Minibinder design against Malikia CopC

The target was the copper resistance protein CopC from Malikia, and the sequence used may be just one domain of it. The binding site combined a hydrophobic N-terminal helix and the loop after it with a neighbouring patch of strands and loops bearing aromatic and acidic side chains.

Target sequence: MKIKQSIVAGLLGWIALAGTVSAHEYFAPNFVLFHPWAVASQDGQTDVPVYFTTREVEEGDRLLRAYSPIAESVAFVSADTQPLEGLELKAGDGEQFFATEPHLLLKGRKQDIHWGRNYPLVLVFEKAGMMNVSISVGTP

Starting design, a 68-residue minibinder: EEEFAEWLKRPTFTDAEFQEFFRRIGDEFARLSPDEQRRVFLRYVGDEEAFEKFIRMFRRYLRALAAQ

Predicted structure:
Amino acid sequence: MKIKQSIVAGLLGWIALAGTVSAHEYFAPNFVLFHPWAVASQDGQTDVPVYFTTREVEEGDRLLRAYSPIAESVAFVSADTQPLEGLELKAGDGEQFFATEPHLLLKGRKQDIHWGRNYPLVLVFEKAGMMNVSISVGTP
Amino acid sequence: EEEFAEWLKRPTFTDAEFQEFFRRIGDEFARLSPDEQRRVFLRYVGDEEAFEKFIRMFRRYLRALAAQ
């Protein structure tokens, strides 16, 4: 049984893997979240929309809370920027949460959001739990 | 060893994290039967629900990889 030795050797080196690497896909047991993104902040803009896509949603889920150290809070809003209690992930092939859909809003940004940079965002789903993602700043 | 067990229990994973997992172990874990994958995982994390969540996510990664 060679499997155990190869796996053990790889596992023993694991500590070095704690570093951050740019990611495009975020896997949960019940869906994939793809490509969180935002447009660079403009002068005087305190609230910045954040968009993303889901794929392969086996069961519905609900995004309940979100946090980012670069904003006072993270809100859920409709396309008309009306407050929502959360974002629903419908079972199916997936959805886009872009400007014309319900999406995220970084409220009260604490710093400039620059083109080509990545920024941390924590998402808390009802079923999937906590998901640490990186907001890519640029065009989709 | 304890750090790896904690890593395996994470609720979600990125493509980069699974890519590194796949790279370190080669494709050996992916080629194991479901029962063998379960036995290997449970040696580090004695939690059946954690295995079921992990393997569902890893299979999504493998499908995404195959689609490239």
């Amino acid at each position: 049984m060679k499997i155990k030795q190869s796996i053990v050797a790889g596992l023993l080196g694991w500590i070095a893997l704690a570093g951050t690497v740019s990611a495009h896909e975020y896997f949960a047991p019940n869906f994939v979240l793809f490509h969180p993104w935002a447009v660079a902040s403009q002068d005087g803009q305190t609230d910045v929309p954040v968009y993303f896509t889901t794929r392969e949603v086996e069961e519905g889920d609900r995004l309940l809370r979100a946090y980012s150290p670069i904003a006072e809070s993270v809100a859920f809003v409709s396309a008309d920027t009306q407050p929502l209690e959360g974002l629903e992930l419908k079972a199916g092939d997936g959805e886009q949460f872009f400007a014309t859909e319900p999406h995220l809003l970084l409220k009260g940004r604490k710093q400039d959001i620059h083109w080509g940079r990545n920024y941390p965002l924590v998402l808390v789903f009802e079923k999937a739990g906590m998901m640490n993602v990186s907001i890519s700043v640029g065009t989709p | 060893e304890e750090e790896f067990a904690e890593w395996l229990k994470r609720p979600t994973f990125t493509d980069a994290e699974f890519q590194e997992f796949f790279r370190r172990i080669g494709d050996e874990f992916a080629r194991l039967s479901p029962d063998e994958q379960r036995r290997v995982f449970l040696r580090y994390v004695g939690d059946e629900e954690a295995f079921e969540k992990f393997i569902r996510m890893f299979r999504r990664y493998l499908r995404a990889l195959a689609a490239q």

None of these binders was made or assayed, so all structures and effects on binding are predictions. Mutations always refer to the binder, and each round was compared with the working design, the best one up to that point.

Round 1. M57A shortened a methionine in the binder's last helix that lay against target Phe27, Ala28 and Pro29. The variant was expected to be a stronger binder and became the working design. Alanine still touched Phe27 and Ala28 but no longer reached Pro29, while binder Arg56 gained a salt bridge to target Glu59. A small side chain may have let the helix settle more comfortably.

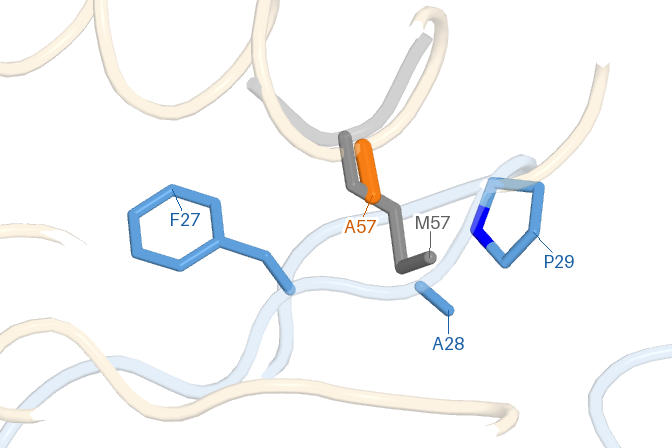
M57A beside target Phe27, Ala28 and Pro29, with the old side chain gray, the new one orange and target residues blue. Each close-up shows one of several predicted models, with close polar atoms joined by dashes; the text goes by what most predictions agree on, which may be fewer bonds.

Round 2. P11L, T12F and Y61V were made together. In a binder loop, Pro11 grazed the target, and Thr12 touched target Phe27, Ala28 and Met131 and hydrogen-bonded to the Met130 backbone. Binder Tyr61 rested on Phe27. A much weaker binder was expected, and no reliable pose emerged. Losing the threonine's hydroxyl or the tyrosine's ring could have contributed, but the mutations could not be separated.

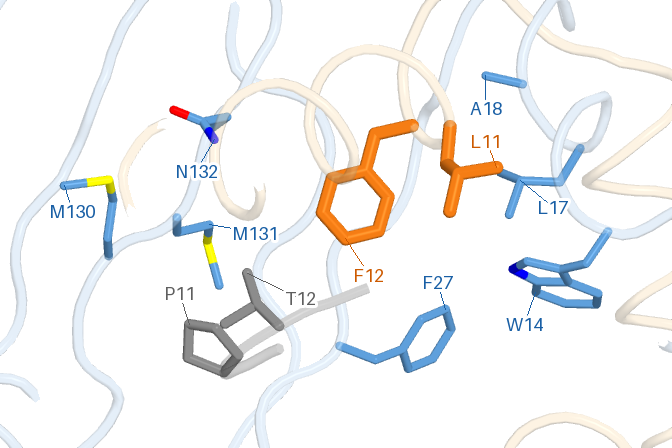
T12F and P11L overlaid on the earlier pose, near target Trp14, Phe27, Met130 and Met131.

Round 3. I25G removed a binder loop side chain that contacted Ile7 and Leu11 on the target helix. This design was expected to be a stronger binder, and the mutation was kept. Glycine only brushed Ile7, but binder Glu17 now met target Ala18 and binder Tyr44 met target Val8, while the bridge to Glu59 disappeared. Extra room or backbone freedom perhaps let the target helix sit differently.

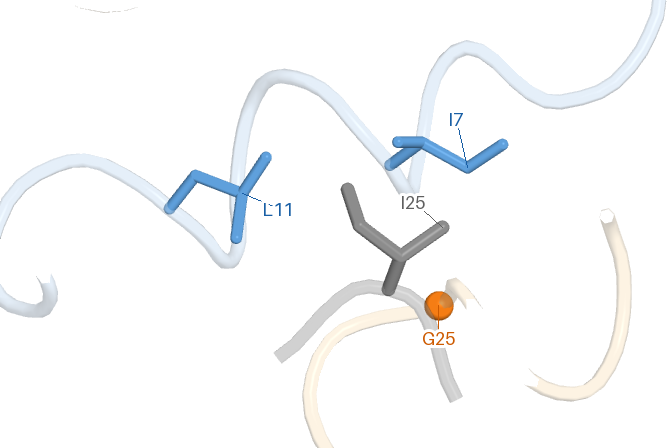
I25G with target Ile7 and Leu11.

Round 4. F18L, Y44R and R63Y replaced binder residues that had, respectively, touched target Phe27, touched Val8 and formed a salt bridge with Glu56. The result was expected to be a far weaker binder. It had no dependable pose, possibly because two aromatic contacts and a charge pair were disturbed at once.

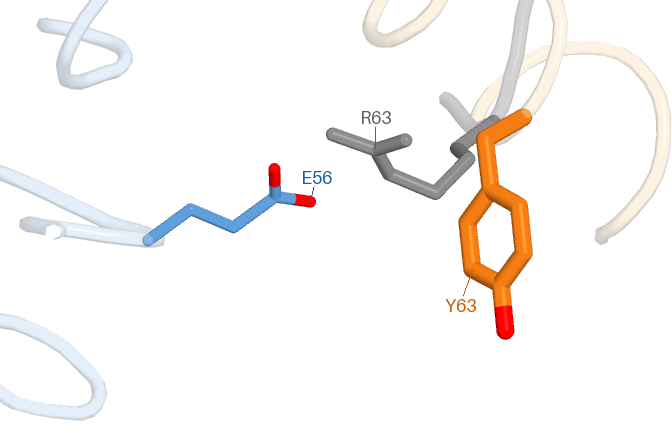
R63Y superimposed on the earlier pose, beside target Glu56.

Round 5. R56K, R63D and A64G all fell in the binder's last helix. Arg56 paired with target Glu58 and both touched Pro29 and hydrogen-bonded to its backbone; Arg63 paired with target Glu56, and Ala64 contacted Phe27. Together they gave what was expected to be a much weaker binder, with no credible placement on the target. Aspartate could have repelled Glu56 and glycine could have loosened the helix, though neither was tried alone.

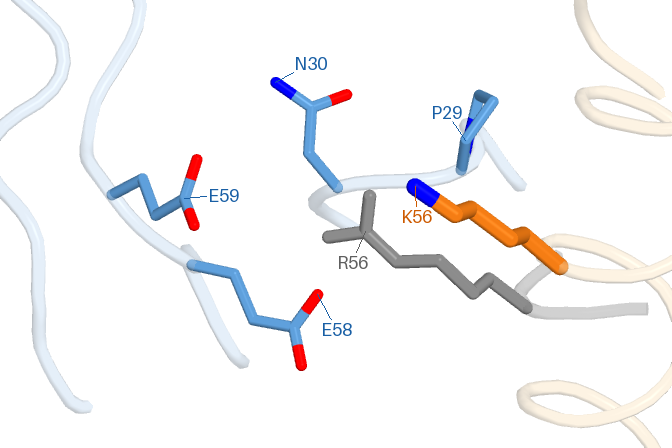
R56K with target Pro29, Asn30, Glu58 and Glu59.

Round 6. W7F reduced the ring in the binder's first helix that lay on target Trp14. The variant was expected to be about as strong a binder, and the working design stood. Phenylalanine kept the Trp14 contact and added target Ile15, while binder Thr12 and Glu17 each lost a contact. Either aromatic ring seemed adequate here.

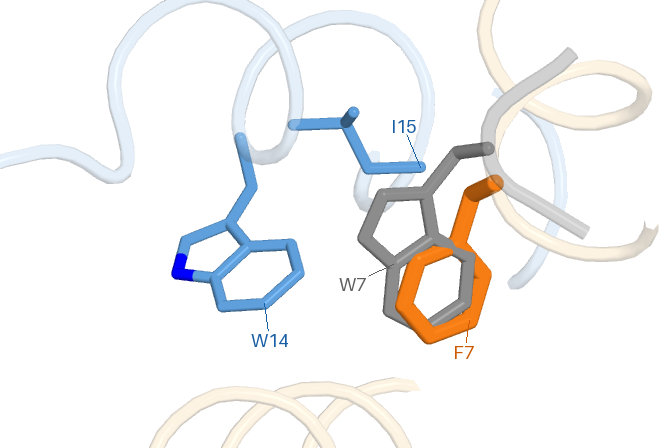
W7F against target Trp14 and Ile15.

Round 7. R56K was tried alone, replacing the arginine that engaged target Pro29 and Glu58. Expected binding was essentially unchanged, and the mutation was not adopted. Lysine lost the backbone hydrogen bond but preserved the Pro29 contact and the salt bridge. A long, positive side chain apparently sufficed, which suggested that round 5 owed its result to the other mutations or to the combination.

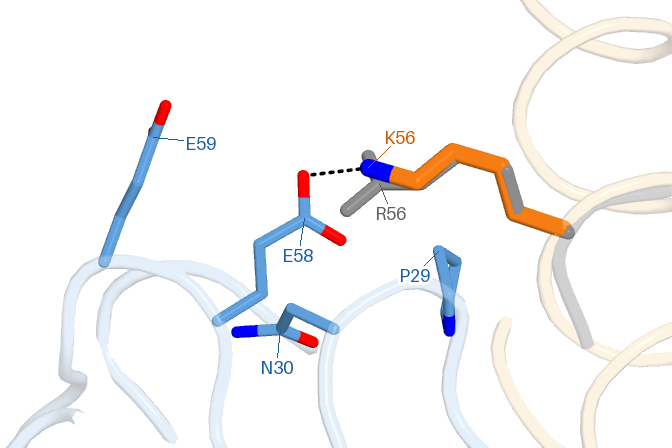
R56K shown among target Pro29, Asn30, Glu58 and Glu59.

Round 8. A16E put a charge in the binder's second helix, where alanine had no consistent target contact. It was expected to make a weaker binder and was dropped. Glutamate barely reached target Ser22, and binder Thr12 lost its hydrogen bond to target Met130. The new charge found no partner and may have nudged the nearby loop.

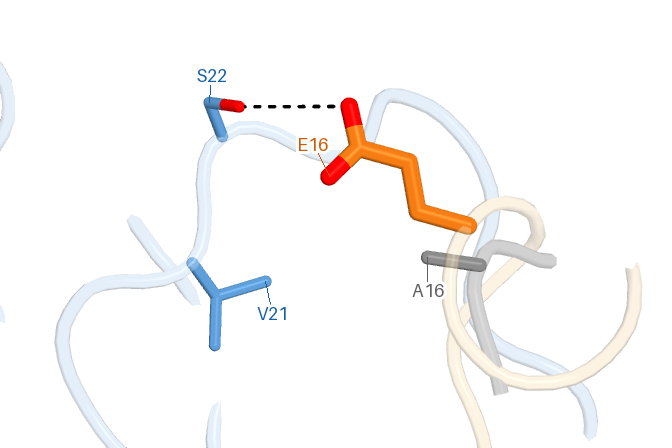
A16E near target Val21 and Ser22.

Round 9. P11D, K53R and Y61I altered the lightly touching loop proline, a lysine on target Pro29 and the tyrosine on target Phe27. This combination was expected to be a far weaker binder. Arg53 and Ile61 kept their partners, and Asp11 touched target Gly129 and hydrogen-bonded to the Met130 backbone, though binder Ala57 lost target Ala28. These contacts did not explain so large a drop. As in round 2, both Pro11 and Tyr61 had been replaced, so loop rigidity or the aromatic ring may have mattered.

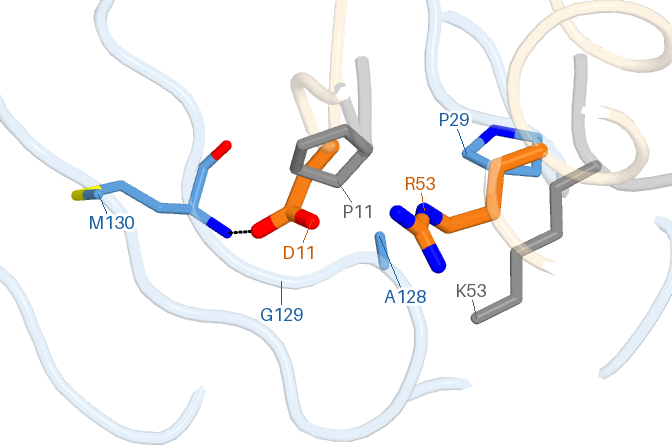
P11D and K53R with target Pro29, Ala128, Gly129 and Met130.

Round 10. L32H, Y44G and R60W changed binder contacts at both parts of the site. Leu32 touched target Ile3, and Tyr44 touched Val8. Arg60 lay against target Phe27 and Asn30 through Val32, hydrogen-bonded to the backbones of Ala28, Pro29 and Glu56, and formed salt bridges with Glu56 and Glu58. A far weaker binder was expected, and its position on the target was unresolved. Tryptophan could not reproduce that polar network, making R60W a plausible but unproven cause.

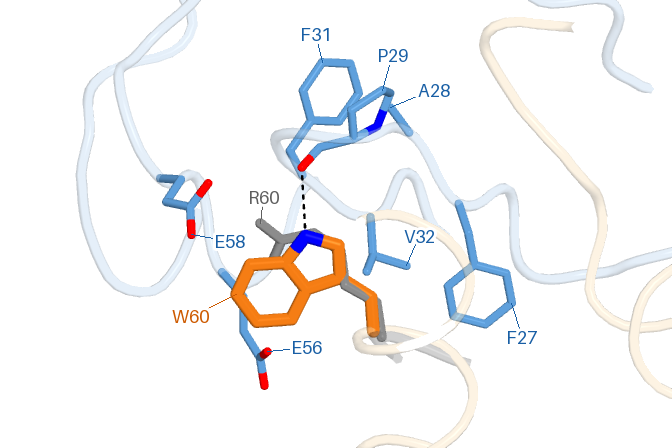
R60W amid target Phe27, Ala28, Pro29, Phe31, Val32, Glu56 and Glu58.

Round 11. V40I added a methyl group to a valine in the binder's fourth helix that just reached target Ile7. The variant was expected to be a much weaker binder. Isoleucine made no stable target contact. The interface offered little explanation, though the extra bulk may have disturbed the binder's own packing.

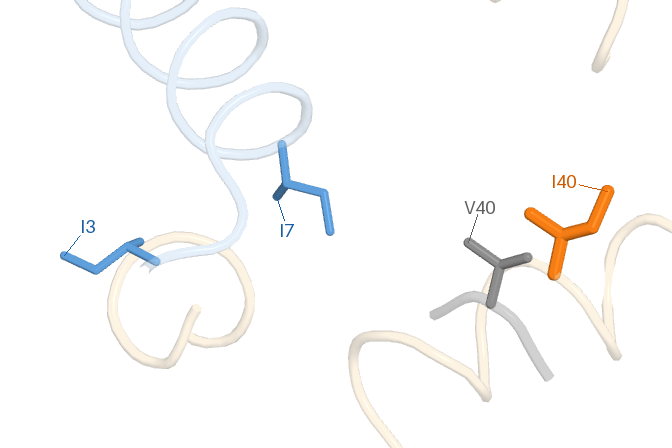
V40I near target Ile3 and Ile7.

Round 12. F13L changed a binder loop residue whose backbone hydrogen-bonded to that of target Phe27. With leucine, the design was expected to be a far weaker binder, and no trustworthy pose was found. Since leucine offers the same backbone groups, the ring may have helped hold the loop in shape.

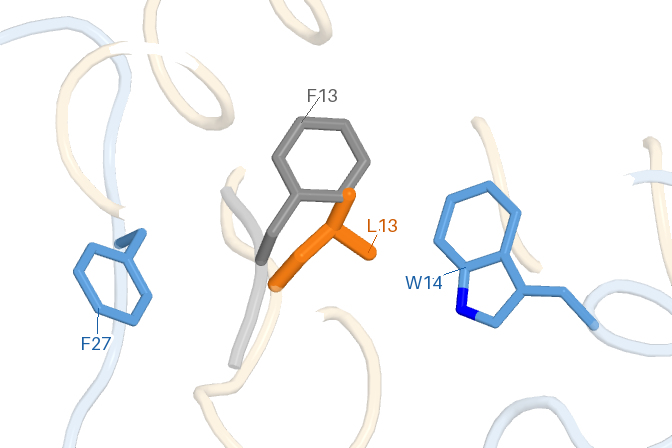
F13L with target Trp14 and Phe27.

Round 13. R24L replaced an arginine in the binder's second helix that lay along target Leu11 and Trp14. The expectation was a much weaker binder. Leu24 instead touched target Gly10 and Gly13, with a backbone hydrogen bond to Gly10. Other binder residues gathered on Trp14, but the Thr12 bond to target Met130 and the Ala57 contact with target Ala28 were lost. Arginine's reach, or its charge beside the tryptophan ring, probably helped position this region.

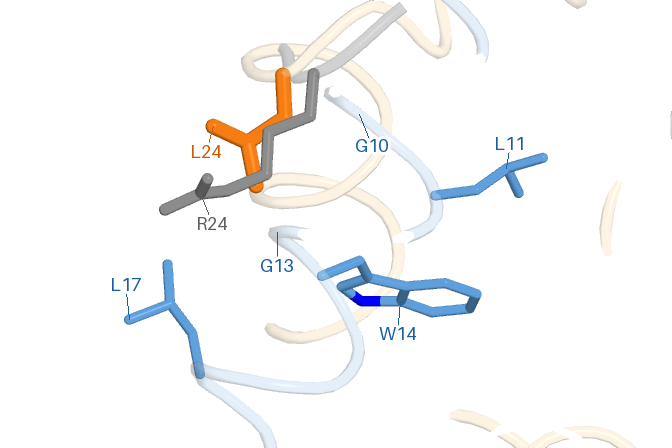
R24L with target Gly10, Leu11, Gly13, Trp14 and Leu17.

Round 14. F13I put a branched side chain on the residue paired with the target Phe27 backbone. It was expected to yield a far weaker binder. The pairing survived, but binder Thr12 lost its bond to target Met130. The backbone bond alone was apparently not enough.

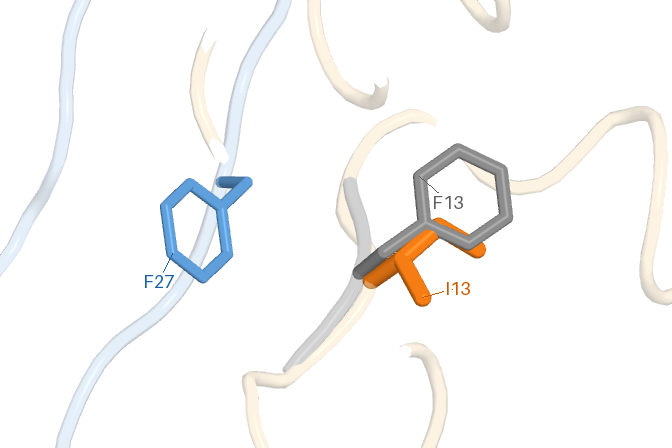
F13I beside target Phe27.

Round 15. E3P, F4L and W7F reworked the binder's N-terminus, where Glu3 grazed target Ile15, Phe4 touched Leu11 and Trp7 touched Trp14. The variant was expected to be a stronger binder and became the working design. Leu4 reached both Leu11 and Trp14, Phe7 stayed on Trp14, and Pro3 skimmed it. Binder Glu1 and Glu2 picked up target Ile15 and Ala16, and binder Arg24 hydrogen-bonded to the target Gly13 backbone. W7F alone had been neutral, so the gain probably involved the other mutations, perhaps through a closer fit around Trp14.

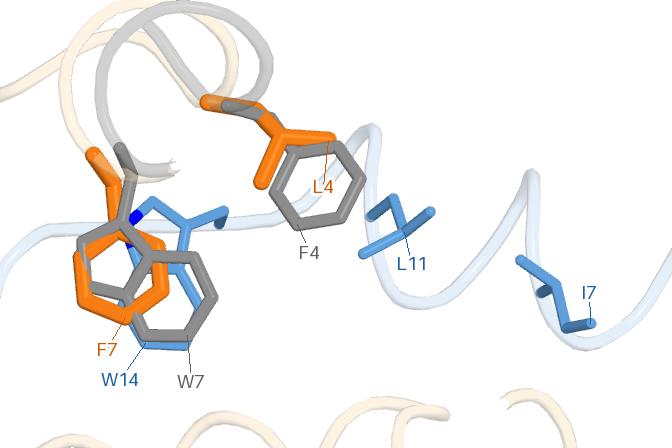
F4L and W7F with target Ile7, Leu11 and Trp14.

Round 16. F13Q placed a polar side chain at the binder position hydrogen-bonded to target Phe27. A much weaker binder was expected. The backbone bond remained, and binder Thr12 even regained contact with Phe27, so the contacts did not account for the loss. All the substitutions here fitted a structural role for the phenylalanine ring.

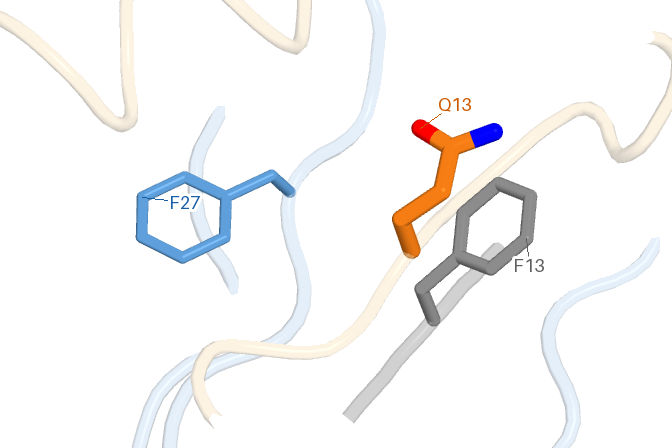
F13Q next to target Phe27.

The best design came from round 15 and carried E3P, F4L, W7F, I25G and M57A. It was expected to be a far stronger binder than the starting design, and its interface was modelled with confidence.

Final design: EEPLAEFLKRPTFTDAEFQEFFRRGGDEFARLSPDEQRRVFLRYVGDEEAFEKFIRAFRRYLRALAAQ

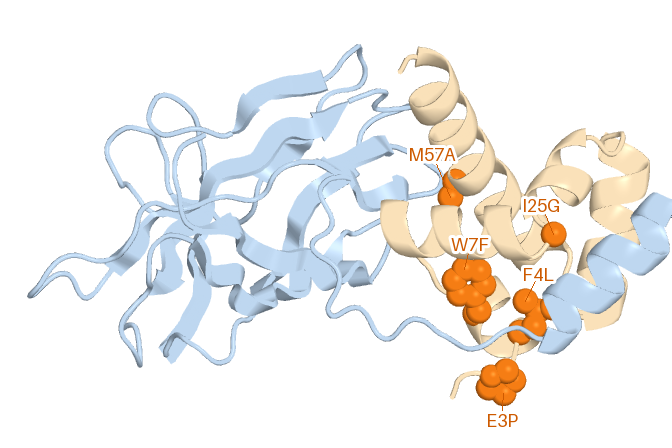
The final complex, with the target pale blue, the binder pale orange and side chains that differ from the start as orange spheres.

Overall, the predictions favored covering target Leu11 and Trp14 with binder Leu4, an aromatic residue at 7, Phe21 and the long side chain of Arg24. Around target Phe27, the favored designs kept binder Thr12, Phe13, Phe18 and Tyr61, with a small residue at 57. Target Glu56 and Glu58 were met by positive binder side chains: Arg60 at the centre of the hydrogen-bond network, Arg63, and arginine or lysine at 56. Support for Thr12, Phe18, Arg60, Tyr61 and Arg63 came only from contacts and combined mutations, and Phe21 was never varied. Glycine was preferred to isoleucine at binder position 25. The changes to avoid were a non-aromatic residue at 13, glutamate at 16, leucine at 24 and isoleucine at 40.